# Shaping a minibinder against a Clostridiaceae sigma subunit

The starting design is a 70-residue, three-helix minibinder that rests its second and third helices against a DNA-directed RNA polymerase sigma subunit from Clostridiaceae. All structures and binding outcomes here come from computation, not from measurement.

Starting design: MTLEEIKEFAEEVAEEAEEKGKQYLVDMAPLIAEVYAFHRANGVSEEEAKKLAKEAIKRLEEDFEDLLNQ

Target: MEEMELIERCKNKDLLAFEKLFSIYENKIYNLSYYTLKNKEDARDVTQDVCLKIYKSIEKFQGNSKISTWIYRITYNTCIDYLKKKKAEISFEEASKFEIDNEYRVESIVEKNEIKNIIKKCILRLSNDHRTIIILRDINGLSYQEISEILGLEIGTVKSRINRAREALKNELTKTGIRRGC

Computed backbone of the complex, before any changes:
Amino acid sequence: MEEMELIERCKNKDLLAFEKLFSIYENKIYNLSYYTLKNKEDARDVTQDVCLKIYKSIEKFQGNSKISTWIYRITYNTCIDYLKKKKAEISFEEASKFEIDNEYRVESIVEKNEIKNIIKKCILRLSNDHRTIIILRDINGLSYQEISEILGLEIGTVKSRINRAREALKNELTKTGIRRGC
Amino acid sequence: MTLEEIKEFAEEVAEEAEEKGKQYLVDMAPLIAEVYAFHRANGVSEEEAKKLAKEAIKRLEEDFEDLLNQ
């Protein structure tokens, strides 16, 4: 089924079309939310909010971009709004490495059983801007133009941020000893 | 998916990059391994996840070459 036909059915409130659309994108929405928010419960909440926003606003999608770019923009904006609301409720004083320390100290909260999480933890220690662009560019394979539209950045800024984000990740990986270099 | 599978893939990436003299790919092999692991965790087959990881390598190469030509 062509993407355009699926979208038109969604605009007509076809529930089967929405089910198919969400089956394609729900995990992608969750993963972007998780890496942005660094919290499983918050990412699940945002994923539900994003799915509802898509349902309510798909008729506003004009086809100027891929549906995936539009969905990622809604996801990112919802995450940013969520972070702003959370910051207003709690004074911010955390660096990303303090989050890691807290998780190690609270055994009942540590839910991860996979040893492969070391690389993921390095990504999570990056600044929000660097972490987000790694996910979009390297993990999800988006173009510079698509990232520019999602993040509201000029192409030159996208390129320079990608380079700096990769350098920051390299530095984090070196700290853990995964890549000390030969 | 096991830690050994991910480590083996990362080592393969790093070894191929060393043979080609591309230190930037050696440095980023863990990121490429995470691309592989990410898609595997989301239900993508081993074969497809390797293909996506190879596309990520190509993007890194293109981005690096673009940087050098500036």

On binder helix 2, P30, L31 and F38 cover a largely hydrophobic surface that includes target I119, I139 and L169. On helix 3, R59 and D63 make polar contacts around target R137. Below, residues belong to the binder unless marked as the target's. Each trial edits the working design, the best one so far.

## Trial 1

What happens with L60Q and D63E? L60 leans on target R166, while D63 forms salt bridges with target R137 and R166 and a hydrogen bond with target Y144.

Predicted affinity is much lower, and the edits are dropped. No reliable pose emerges. Glutamate keeps the charge but may be too long here, though L60Q could also be responsible.

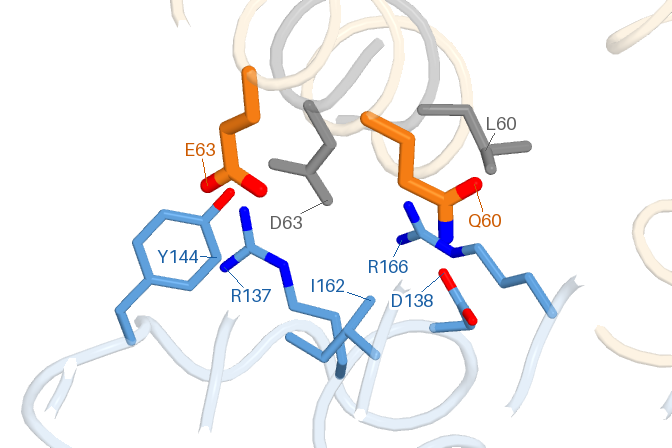
D63E and L60Q on the earlier pose, with old side chains gray, new ones orange, and target residues including R137, Y144 and R166 blue. Throughout, dashed lines are the polar contacts of just the one model drawn; the text goes by what most predictions agree on, which may be fewer bonds.

## Trial 2

How do I6V and F64Y fare? I6 grazes target K116, and F64 has no lasting target contact.

The pair is predicted to be beneficial and joins the working design. Neither new residue touches the target consistently, so the contacts leave the gain unexplained.

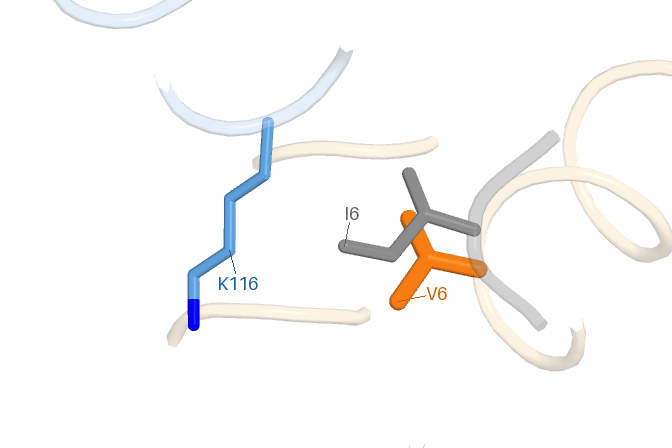
I6V near target K116.

## Trial 3

What follows from L3Y and D63M? L3 brushes target K116, and D63 engages target R137, R166 and Y144.

The edits are predicted to be strongly deleterious and are discarded. The binder cannot be placed with confidence. Methionine cannot form aspartate's salt bridges, a plausible cause, although L3Y may contribute.

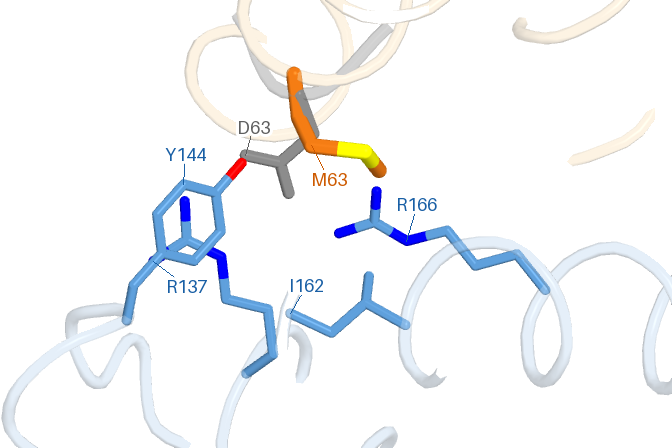
D63M on the earlier pose, beside target R137, Y144 and R166.

## Trial 4

What do M1L, L3M, L31A and F38D do together? M1 and L3 skim target K116. L31 sits against target D138 and L169, and F38 against target N31 and I139.

Predicted affinity is far lower, so the working design stands. L1 has no steady contact, M3 grazes target N113 and E114, and A31 just reaches target I139 and L169. D38 hydrogen-bonds to target N31, which probably cannot repay the loss of two large hydrophobic side chains.

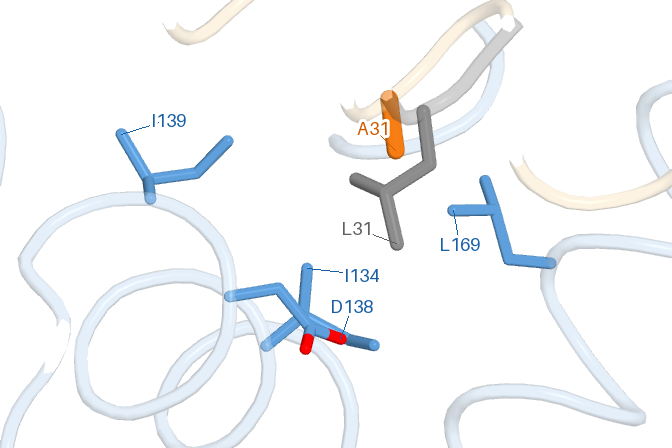
L31A among target D138, I139 and L169.

## Trial 5

What about E11N, M28D, N42S and R59F? E11 has no regular partner, M28 lies on target R166 and K170, and N42 hydrogen-bonds to target N27. R59 hydrogen-bonds to the backbone of target R137 and D138.

This set is rejected, with much lower predicted affinity. The pose shifts, S42 loses contact, and D28 takes over from D27 in pairing with target K170. F59 still meets target G141 but cannot make arginine's hydrogen bonds, likely part of the cost.

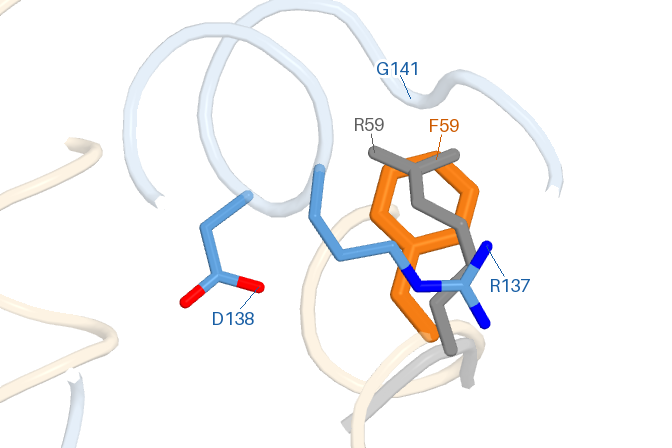
R59F beside target R137, D138 and G141.

## Trial 6

How does the design respond to E18S, E34D, A37D and D66N? E18 and D66 form salt bridges with target R180 and K159, respectively. E34 rests on target I119 and K120, and A37 grazes target K116.

Predicted affinity is higher, and all four edits carry forward. In a shifted pose, D34 touches target I119 and D37 rests on target K116, while S18 and N66 lack steady contacts. The lost salt bridges seem dispensable, but the contacts offer no clear reason for the gain.

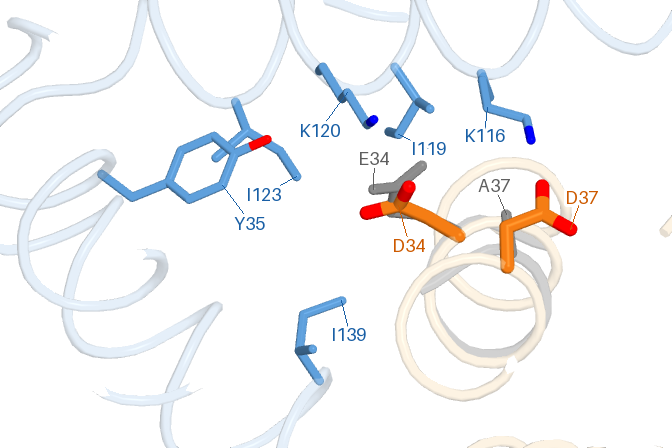
E34D and A37D near target K116, I119 and K120.

## Trial 7

Do K7R and S18E matter, when neither K7 nor S18 has a stable target contact?

Together they are predicted to be highly deleterious, and neither is kept. The binder shifts, R7 meets target I115, and salt bridges form to target K120 and K170. These added contacts do not account for the loss.

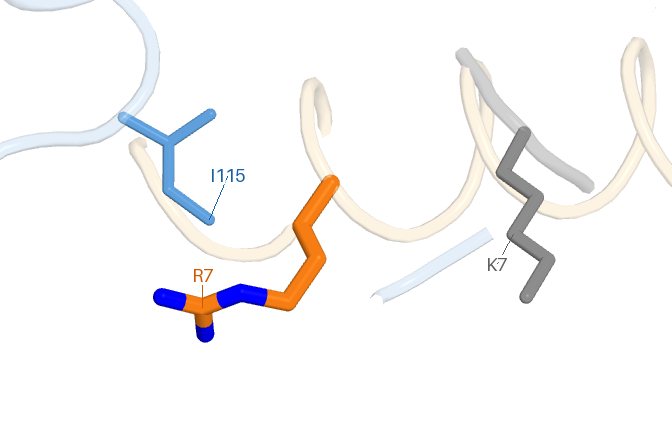
K7R near target I115, with the old binder overlaid on the new pose.

## Trial 8

What comes of L31V and L60E? L31 contacts target D138 and L169, and L60 contacts target R166.

Predicted affinity is sharply lower, and both leucines stay. In a different pose, V31 lies on target R166, and E60 pairs with target R137 and R166 but approaches the negative target D138. Repulsion and lost packing on target L169 may outweigh the new salt bridges.

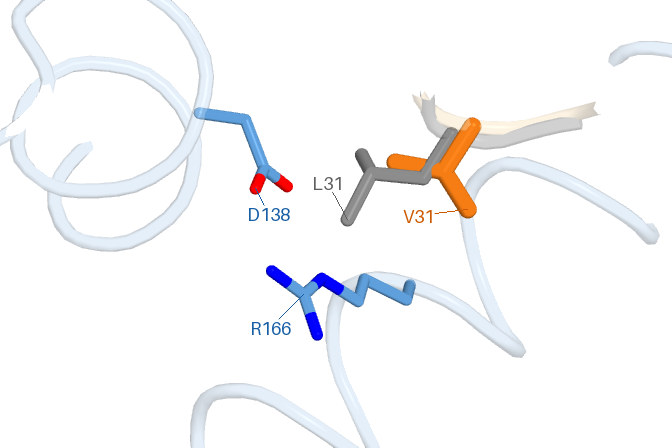
L31V near target D138 and R166, with the old binder overlaid on the new pose.

## Trial 9

Where do D34Q, A56L, R59K and L67V lead? D34 touches target I119, and R59 bonds to the backbone of target R137 and D138. A56 and L67 brush target D138 and N163, respectively.

The combination is predicted to be strongly deleterious and is set aside. Q34 adds a hydrogen bond to target Y35, L56 presses on target D138, and V67 loses contact. K59 keeps the charge but loses the backbone bonds, suggesting that arginine's branched, hydrogen-bonding tip matters.

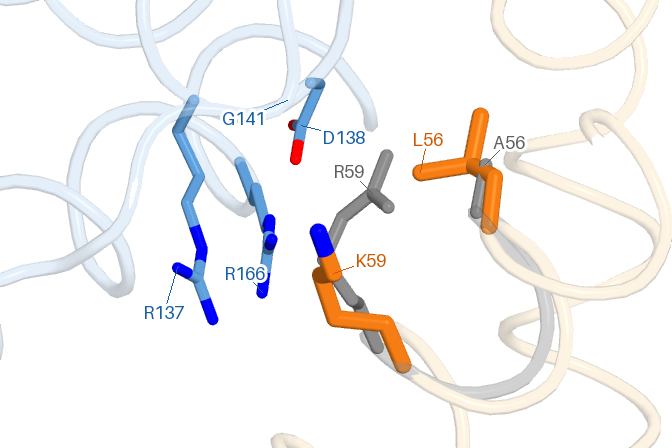
R59K and A56L beside target R137, D138 and G141.

## Trial 10

What is the effect of E4S, L31F, D34K and R59L? E4 has no steady partner, L31 contacts target D138 and L169, D34 meets target I119, and R59 holds the target backbone.

Predicted affinity is far lower, leaving the working design unchanged. Without a dependable pose the cause is uncertain, but F31 may be too bulky, and leucine cannot replace R59's hydrogen bonds.

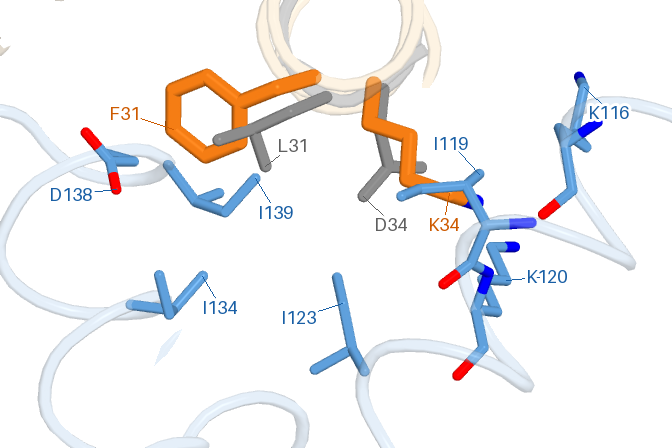
L31F and D34K on the earlier pose, near target I119, D138 and I139.

## Trial 11

How do L3W, D37Q, N42Y and R59N perform? L3 rests on target I115 and D37 on target K116. N42 skims target N27 and N31, and R59 bonds to the target backbone.

They are predicted to be highly deleterious and are dropped. No trustworthy pose results. Asparagine may be too short to stand in for arginine, though the other edits could share the blame.

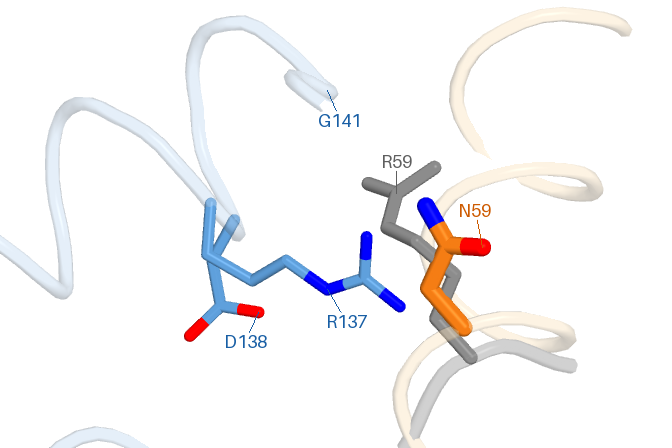
R59N beside target R137, D138 and G141.

## Trial 12

What changes with L31I and D37A? L31 lies against target D138 and L169, and D37 against target K116.

Predicted affinity is much lower, so the pair is not adopted. I31 retains target L169, but A37 loses contact, the pose shifts, and P30 leaves target I178. The altered seating may be the cost, and either edit could cause it.

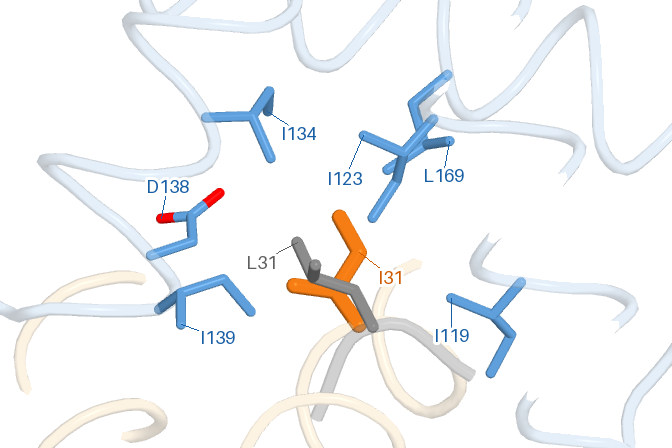
L31I among target D138, I139 and L169.

## Trial 13

What of E4L and A29V, at two positions without lasting target contacts?

Predicted affinity is lower, and the working design stays. Neither new side chain engages the target. Elsewhere, salt bridges appear while H39 loses its hydrogen bond to the backbone of target I139, so the effect is probably indirect.

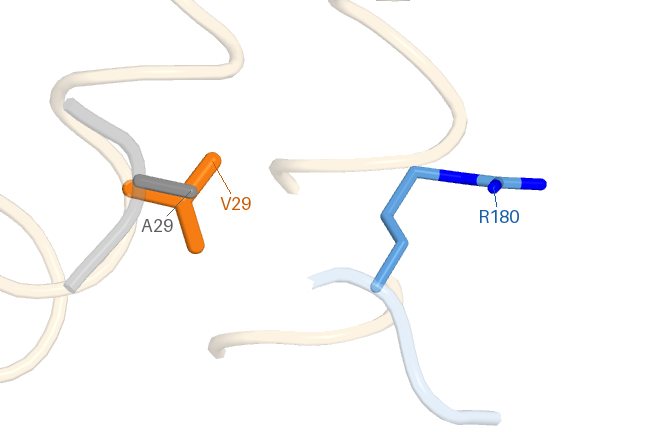
A29V with target R180.

## Trial 14

What results from K7R, L31I, D34M and A41L? K7 and A41 lack steady contacts, L31 touches target D138 and L169, and D34 touches target I119.

The set is predicted to be beneficial and enters the working design. In a shifted pose, M34 nestles among target I119, I123, I139 and L169, and I31 meets target R166, L169 and K170. R7 hydrogen-bonds to the backbone of target G177 and lies along target I178 and R180. E11 gains a salt bridge with target R179, while L41 stays free.

Methionine plausibly suits this hydrophobic patch better than aspartate, although no edit is isolated. K7R and L31I each appeared in a losing trial, so their value may depend on the accompanying edits.

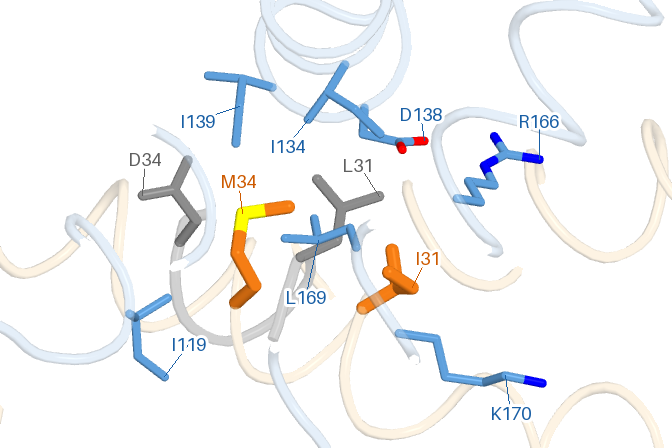
D34M and L31I near target I119, I139 and L169, with the old binder overlaid on the new pose.

## Trial 15

What do R7L, E11K, D27Y and L41D bring? R7 and E11 hold the target loop from G177 to R180, D27 grazes target K170, and L41 has no regular partner.

Predicted affinity is far lower, and the edits are discarded. Y27 hydrogen-bonds to target E167 and D41 brushes target K116, but L7 and K11 make no stable contact. V6 and V26 also lose their hold on the target loop, whose release likely explains the drop.

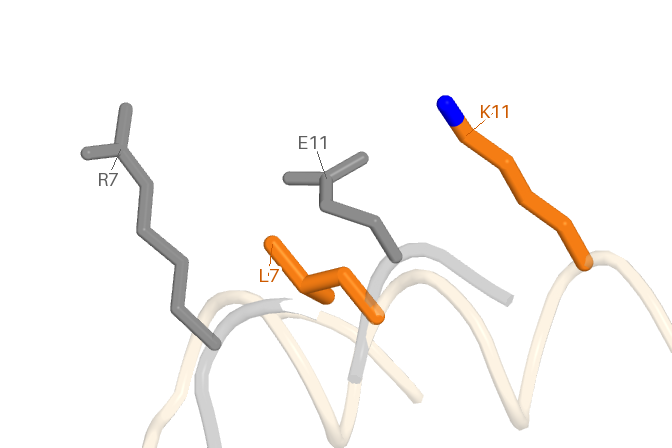
R7L and E11K, with the old binder overlaid on the new pose.

## What this target wants

The best design comes from trial 14, with much higher predicted affinity than the start and a confidently modelled interface. It carries I6V, K7R, E18S, L31I, E34M, A37D, A41L, F64Y and D66N.

Final design: MTLEEVREFAEEVAEEASEKGKQYLVDMAPIIAMVYDFHRLNGVSEEEAKKLAKEAIKRLEEDYENLLNQ

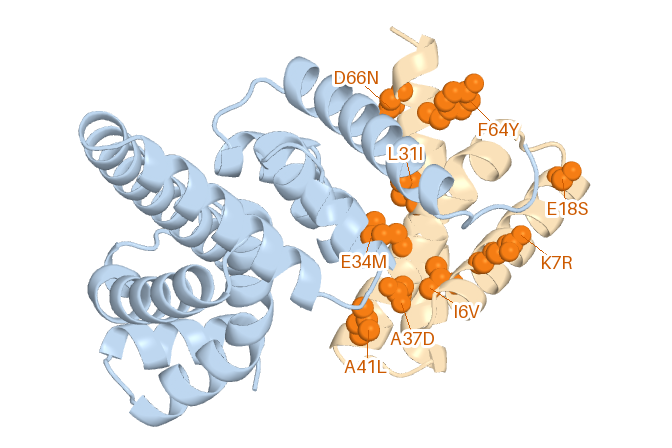
The final complex, with the target pale blue, the binder pale orange and side chains changed from the start as orange spheres.

Every trial combines edits, so preferences at single positions are inferences. On helix 2, the predictions favor a hydrophobic face: P30 against target L173 and I178, leucine or context-dependent isoleucine at 31 against target L169, methionine at 34 reaching target I119 and I123, and aromatic F38 against target Y35 and I139.

Around that face they favor well-fitted polar groups: R59 for the backbone of target R137 and D138, D63 for target R137, R166 and Y144, and, in the final pose, R7 and E11 for the target's G177 to R180 loop.

They disfavor replacing R59 or D63, even with the same charge, putting a small or aromatic residue at 31, making 38 acidic, or giving up the loop contacts. Extra salt bridges alone are no assurance of higher predicted affinity.